# Redesigning a minibinder against an ArsR/SmtB family regulator

The target is a metalloregulatory transcription factor of the ArsR/SmtB family from Kordiimonas.

Target sequence: MYICTNMKTNDAISVLSALAQDTRMRVFRLLVKFGSNGLPAGKIAETLSVNGTTLSRHLAQMEQVGLLTSRRDARQVIYAPNFAAMQDLMAFLMQDLMAFLMEDCCAGELQLAQPHTQQEHAGRSCCDSEGEKK

The site is largely helical. It takes in a stretch of the target from Thr9 to Val32, including a loop at Ala20 and Gln21, and another from Met86 to Asp104. Both mix hydrophobic and charged side chains.

The starting point was a minibinder of 77 residues.

Starting sequence: SDEIDEIFEEILKFLPPEQAENARRVYERPKSSGGTLRVVRVVLAYFLGLILGGGDEEELTRAMRRVVKILKREASS

The predicted pose of the binder on its target:
Amino acid sequence: MYICTNMKTNDAISVLSALAQDTRMRVFRLLVKFGSNGLPAGKIAETLSVNGTTLSRHLAQMEQVGLLTSRRDARQVIYAPNFAAMQDLMAFLMQDLMAFLMEDCCAGELQLAQPHTQQEHAGRSCCDSEGEKK
Amino acid sequence: SDEIDEIFEEILKFLPPEQAENARRVYERPKSSGGTLRVVRVVLAYFLGLILGGGDEEELTRAMRRVVKILKREASS
Repeated sequence: MYICTNMKTNDAISVLSALAQDTRMRVFRLLVKFGSNGLPAGKIAETLSVNGTTLSRHLAQMEQVGLLTSRRDARQVIYAPNFAAMQDLMAFLMQDLMAFLMEDCCAGELQLAQPHTQQEHAGRSCCDSEGEKK
Repeated sequence: SDEIDEIFEEILKFLPPEQAENARRVYERPKSSGGTLRVVRVVLAYFLGLILGGGDEEELTRAMRRVVKILKREASS
């Protein structure tokens, strides 16, 4: 399977701009640690010692650009990284590098350093799909 | 540009040595690419540093601000 991104340069700029602020950077790093489970806004504010109103503005900005997702769970709003958007951003950033690496050597060993995770979340090679119609 | 090269070198300090070497190898190879492509590679190295937890948050934020300013100038022109 060839991973294609729909993200454009302006979309990438929007996402990166959301991270170019101290509080939003701290929020993102914290939420990455909690993965898909995420954290309630109150817990984020407490952990980072950030005023709740200020945090709500940052969370809204980060959700607006697609950096975070939110869901309601009873009376709480839970925020988590938007991992699909992160995959799209990484694919956008990697697309020129992927083409470059595929020309040299792309035997399915393109995985970045992930020493602990050996999940087969991608069941197929990134180099697989281009040889069908020749 | 020289500014992007400086930011890249600063970000490399936050990566573990193996990842820093890999990022440098990739950064230097496509020198004929436009300035936007070099900035994209800096951002990739930045995300590696962010995920791997090597960088100081204030320094990573400052580096990202510089990268975003460059990208905004190019996109708005």

Each design was made from the template, meaning the best design so far, and compared with it. All structures and binding outcomes here were computed, not measured.

## Phe47 to Leu, Leu50 to Thr and Lys72 to Pro

Following these three substitutions, predicted binding was reduced, and the template was kept. In helix 3, Phe47 had rested against target Leu16, Leu19, Leu89 and Met90, and Leu50 against target Met25, Phe28 and Arg29. Lys72, in helix 4, had touched target Ile13. The variant could not be placed reliably. Lost hydrophobic bulk or a helix-breaking proline could have been responsible.

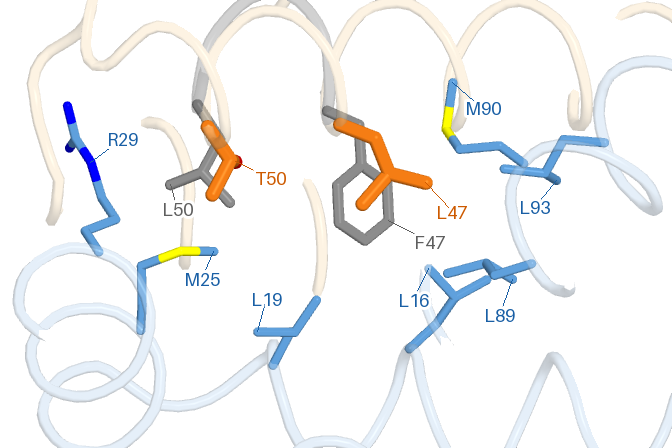
Phe47 to Leu and Leu50 to Thr near target Leu16, Met25 and Leu89, with old side chains gray, new ones orange and target residues blue. Each close-up shows one of several predicted models, with close polar atoms joined by dashes; the discussion ignores those that don't recur across predictions.

## Arg29 to Ile, Phe47 to Tyr and Leu50 to Val

Against the template, this design came out about level in predicted binding and was not adopted. In helix 2, Ile29 still touched target Phe100 but could not form arginine's salt bridge to target Asp104. Tyr47 kept only target Leu89 and Met90, and the shorter Val50 only target Met25 and Phe28. Together, these lost contacts appeared dispensable.

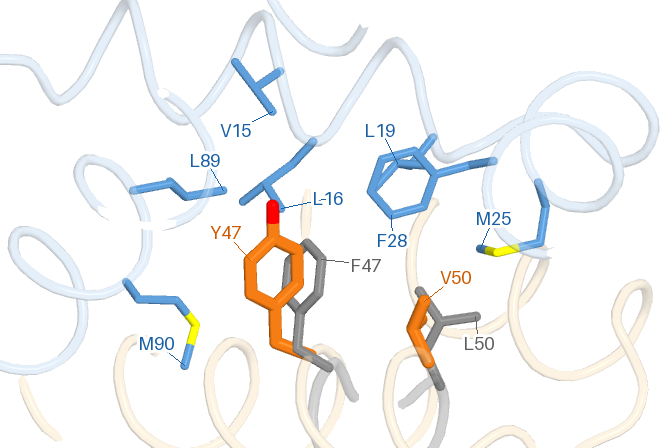
Phe47 to Tyr and Leu50 to Val near target Met25, Phe28, Leu89 and Met90.

## Val40 to Phe

The binder was changed by Val40 to Phe, with essentially no net effect on modelled binding, so valine stayed. In helix 3 it had touched target Leu93, whereas the larger ring found no lasting partner. That contact probably contributed little.

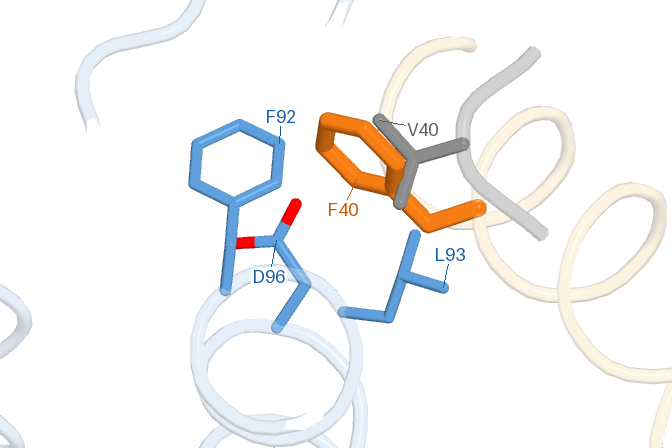
Val40 to Phe near target Phe92, Leu93 and Asp96.

## Met64 to Phe

The Met64 to Phe variant showed a loss in predicted affinity and was discarded. From helix 4, methionine had fitted against target Leu16 and Ala20, while the variant had no dependable binding mode. A rigid ring may not fit where a flexible chain did.

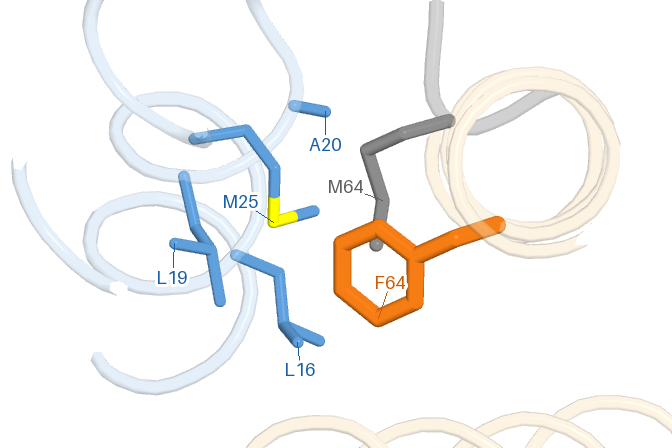
Met64 to Phe near target Leu16, Leu19, Ala20 and Met25.

## Thr61 to Arg

Following Thr61 to Arg, computed binding was weakened, and the template stood. This helix 4 threonine had lain against target Ala20, Gln21 and Asp22. Arginine might have paired with the aspartate, but no convincing complex emerged, suggesting too little room for a long side chain.

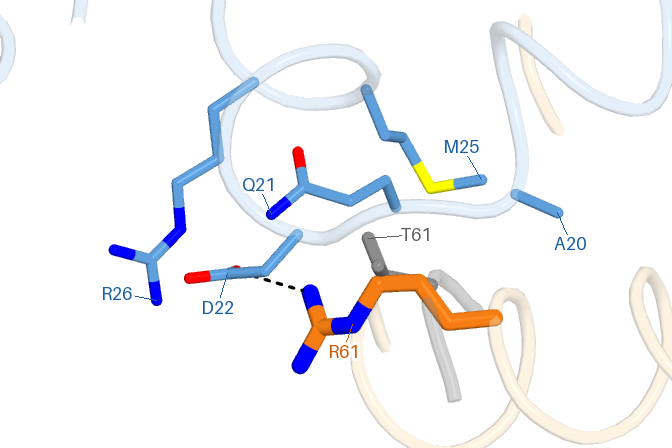
Thr61 to Arg near target Ala20, Gln21 and Asp22.

## Arg65 to Trp

Between Arg65 to Trp and the template, the predicted advantage went to the template, which was retained. Arg65, in helix 4, had touched target Ala20 and hydrogen-bonded to its backbone. The variant's placement was uncertain, perhaps because a bulky indole could not reproduce that bond.

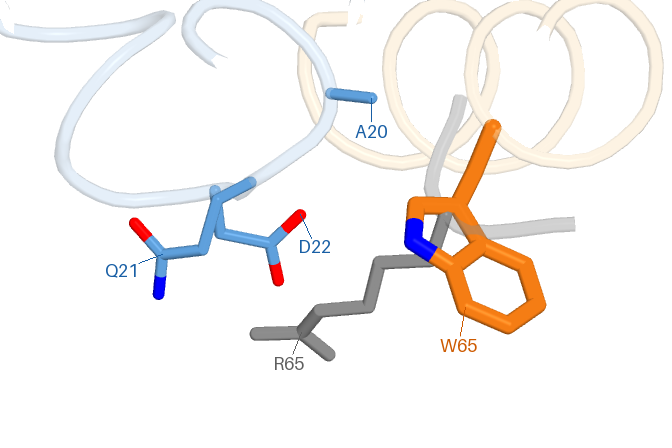
Arg65 to Trp near target Ala20, Gln21 and Asp22.

## Thr61 to Gly

Changing Thr61 to Gly enhanced predicted binding, and this design became the template. Where threonine had pressed on the target's loop, glycine only grazed target Ala20, Gln21 and Met25. The binder shifted, bringing its Val26, Arg38 and Leu48 against target Phe100, Asp96 and Leu93, respectively, while its Val68 left target Ser17. As with the arginine design, space seemed to matter: removing the side chain may have let the binder settle better overall.

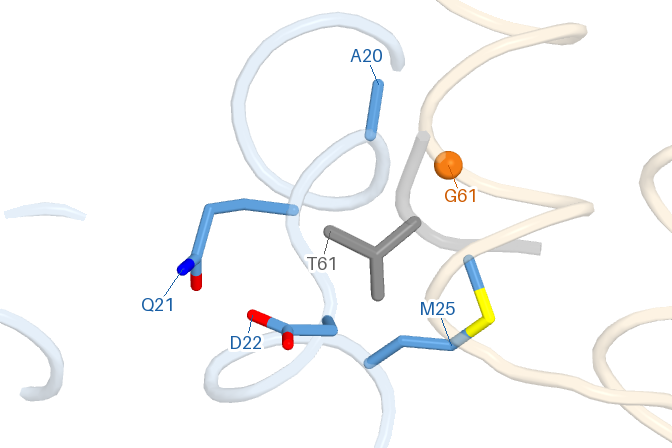
Thr61 to Gly near target Ala20, Gln21, Asp22 and Met25.

## Arg41 to Asn

The Arg41 to Asn variant lost predicted affinity and was set aside. From helix 3, arginine had lain against target Phe92 and formed a salt bridge with target Asp96. Short, neutral asparagine held no lasting contact. The binder also moved, regaining target Ser17 but losing contacts with target Leu16, Glu103 and Asp104. Arginine's reach and charge probably helped fix its orientation.

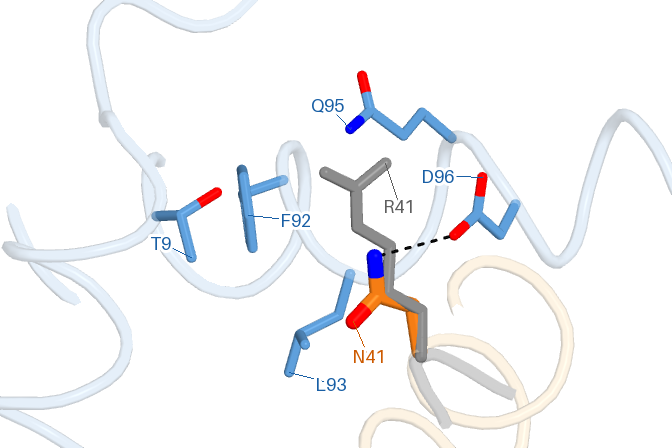
Arg41 to Asn near target Phe92, Gln95 and Asp96.

## Gly55 to Glu

Following Gly55 to Glu, predicted binding was greatly reduced, so glycine was kept. It sat in the loop between helices 3 and 4, where its backbone hydrogen-bonded to target Arg29. Despite offering a complementary charge, the variant had no reliable position on the target. The loop may require a backbone shape that glycine adopts most easily.

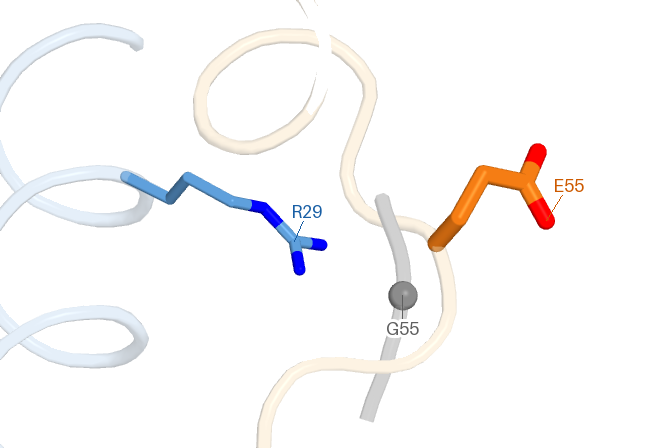
Gly55 to Glu near target Arg29.

## Leu50 to Glu and Glu57 to Asp

In the comparison with this double substitution, the template held a large predicted advantage and remained in use. Leu50's backbone had hydrogen-bonded to target Arg29. Glu57, in helix 4, had formed a salt bridge with that arginine and touched target Asp22, Met25 and Arg26. No trustworthy complex was obtained, and the cost of charging a hydrophobic position could not be separated from that of shortening the acid.

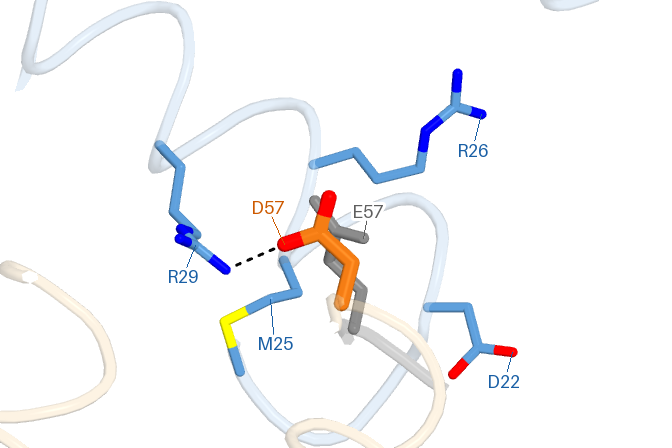
Glu57 to Asp near target Asp22, Met25, Arg26 and Arg29.

## Arg41 to Gly, Glu57 to Gln and Met64 to Lys

These three changes severely impaired modelled binding and were dropped. They removed the charges that had paired with target Asp96 and Arg29, and put a charge where methionine had met target Leu16 and Ala20. Any of them could have contributed, and the variant's placement was too uncertain to say more.

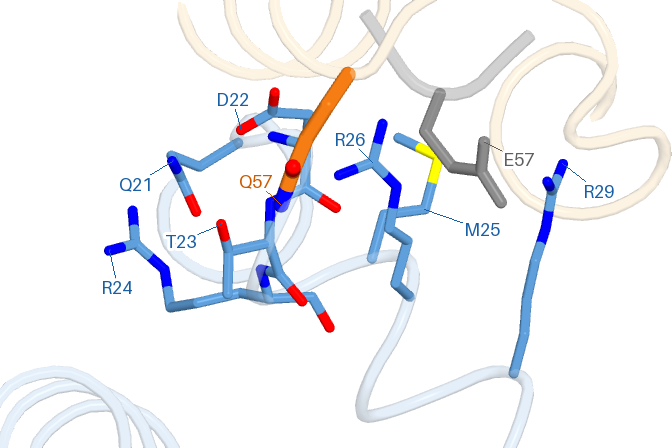
Glu57 to Gln, with the variant laid onto the template's pose, near target Asp22, Arg26 and Arg29.

## Leu60 to Phe

The Leu60 to Phe variant showed a large loss in predicted affinity, leaving the template unchanged. This helix 4 leucine had touched target Met25, and the variant yielded no credible complex. As at position 64, an aromatic ring may have crowded a close fit.

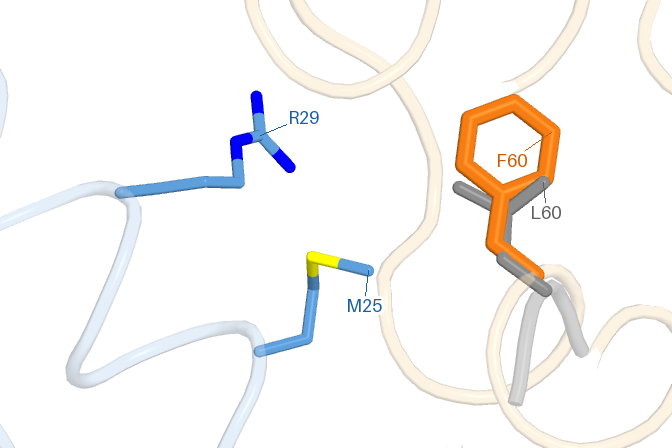
Leu60 to Phe near target Met25 and Arg29.

## Glu57 to Thr

Following Glu57 to Thr, predicted binding was enhanced, and the substitution was carried forward. Threonine gave up the salt bridge to target Arg29, stayed against target Asp22, Met25 and Arg26, and gained a hydrogen bond to that aspartate. Elsewhere, binder Arg38 lost its salt bridge to target Glu103, and binder Arg41 its packing against target Asp96. A small hydroxyl-bearing residue plausibly suited the neighboring aspartate better than another acid did.

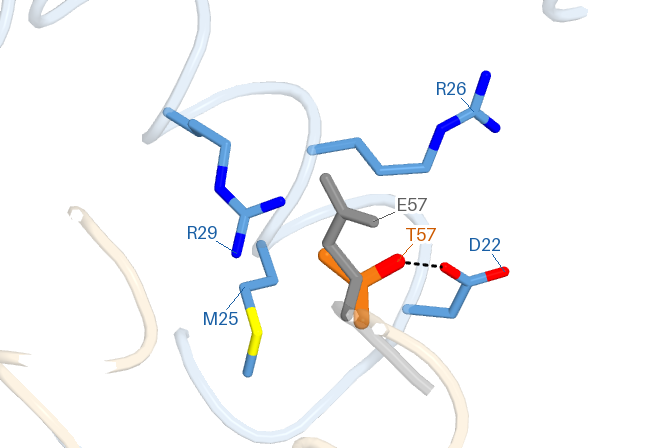
Glu57 to Thr near target Asp22, Met25, Arg26 and Arg29.

## Arg29 to Lys and Pro30 to Ala

Set against the template, this pair had a large advantage in predicted binding and was adopted. Both original helix 2 residues had touched target Phe100. Lys29 kept that contact without arginine's salt bridge to target Asp104, Ala30 had no consistent partner, and binder Leu52 gained target Phe28. These contacts hardly explained so large a gain. Removing proline may have relaxed the helix, but neither substitution was tested alone.

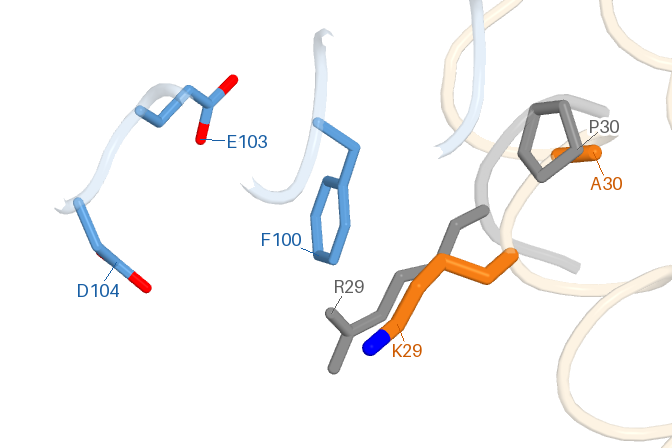
Arg29 to Lys and Pro30 to Ala near target Phe100, Glu103 and Asp104.

## Phe47 to Ile

Replacing Phe47 with Ile improved computed binding and gave the next template. By now the phenylalanine had no persistent target contact, and isoleucine made none either. Binder Lys29, Tyr46 and Met64 gained target Glu103, Leu97 and Met25, respectively. Binder Leu44 and Leu52 lost target Leu16 and Val32, and binder Leu50 lost its backbone bond to target Arg29. The benefit was presumably indirect, perhaps through repacking within the binder.

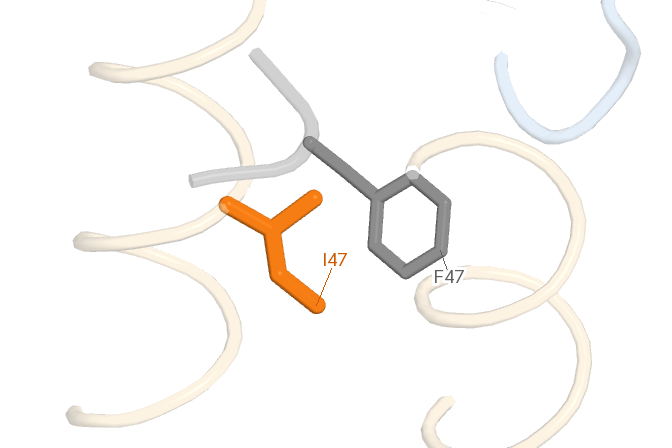
Phe47 to Ile, with no target residue close enough to be drawn.

## Leu48 to Met, Gly49 to Ile and Ile51 to Leu

This helix 3 variant gained predicted affinity, and all three substitutions were kept. Leu48 had only brushed target Leu19, Leu89 and Leu93, whereas Met48 nestled against target Leu19 and Met90. Ile49 lightly touched target Leu97, where glycine had made no lasting contact. Leu51 kept isoleucine's contact with target Met25 and backbone bond to target Arg29, and added packing against that arginine and target Leu19. Binder Arg41 and Leu60 also picked up target Gln95 and Met25, respectively. Together, the new side chains seemed to fill the hydrophobic surface more fully.

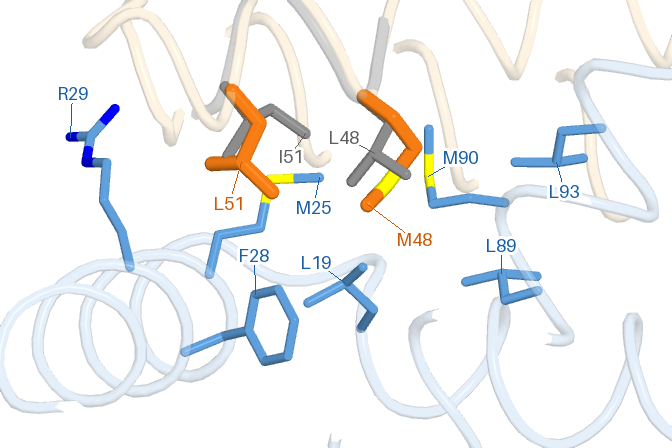
Ile51 to Leu and Leu48 to Met near target Leu19, Met25, Arg29 and Met90.

## Tyr46 to Phe and Leu60 to Glu

Following these two substitutions, predicted binding was reduced, and neither was kept. Phe46, in helix 3, still touched target Leu97, and Glu60 still touched target Met25. Binder Leu44, Met48 and Gly54 even gained contacts, so the contact pattern did not explain the decline. A charge beside methionine may have been costly, though the missing tyrosine hydroxyl could also have mattered.

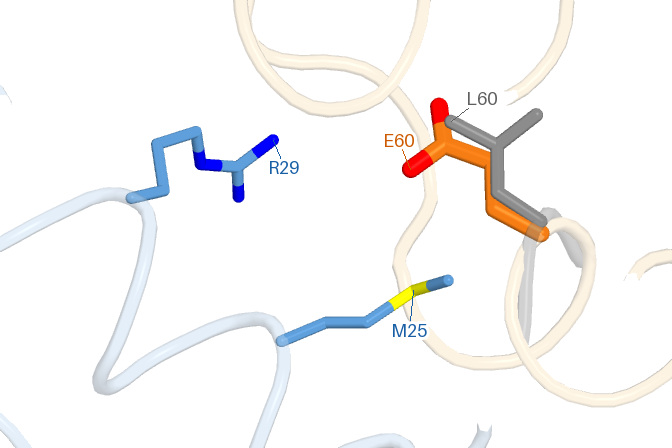
Leu60 to Glu near target Met25 and Arg29.

## What the target wants from a binder

The best design carried Lys29, Ala30, Ile47, Met48, Ile49, Leu51, Thr57 and Gly61. It was predicted to bind far better than the starting design, with a confidently modelled interface.

Final sequence: SDEIDEIFEEILKFLPPEQAENARRVYEKAKSSGGTLRVVRVVLAYIMILLLGGGDTEELGRAMRRVVKILKREASS

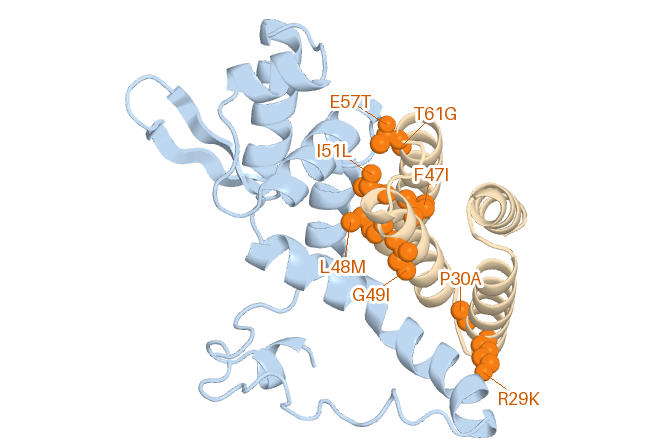
The final complex, with the target pale blue, the binder pale orange and side chains that differ from the start as orange spheres.

The predictions favored a hydrophobic center built from flexible aliphatic side chains. Binder Met48, Leu51, Leu60 and Met64 together covered target Leu16, Leu19, Met25 and Met90, while binder Val26 and Tyr46 met target Leu97. Beside the target's Ala20 to Asp22 stretch, small residues were preferred: glycine at binder position 61 and a hydrogen-bonding threonine at 57.

Positive charges suited the acidic edge. In the final model, binder Arg38 and Arg41 paired with target Asp96, and binder Arg25 and Lys29 with target Asp104, the lysine also reaching target Glu103. Binder Lys29 and Ala30, favored as a pair, both lay against target Phe100 in that model. Target Arg29 was held by the backbone of binder Leu51 and Gly55.

The predictions argued against aromatic rings at binder positions 60 and 64, arginine at 61, tryptophan at 65, and giving up Arg41 or Gly55. Designs that put charges at hydrophobic positions 50, 60 or 64 also fared worse in the models, although always alongside other substitutions.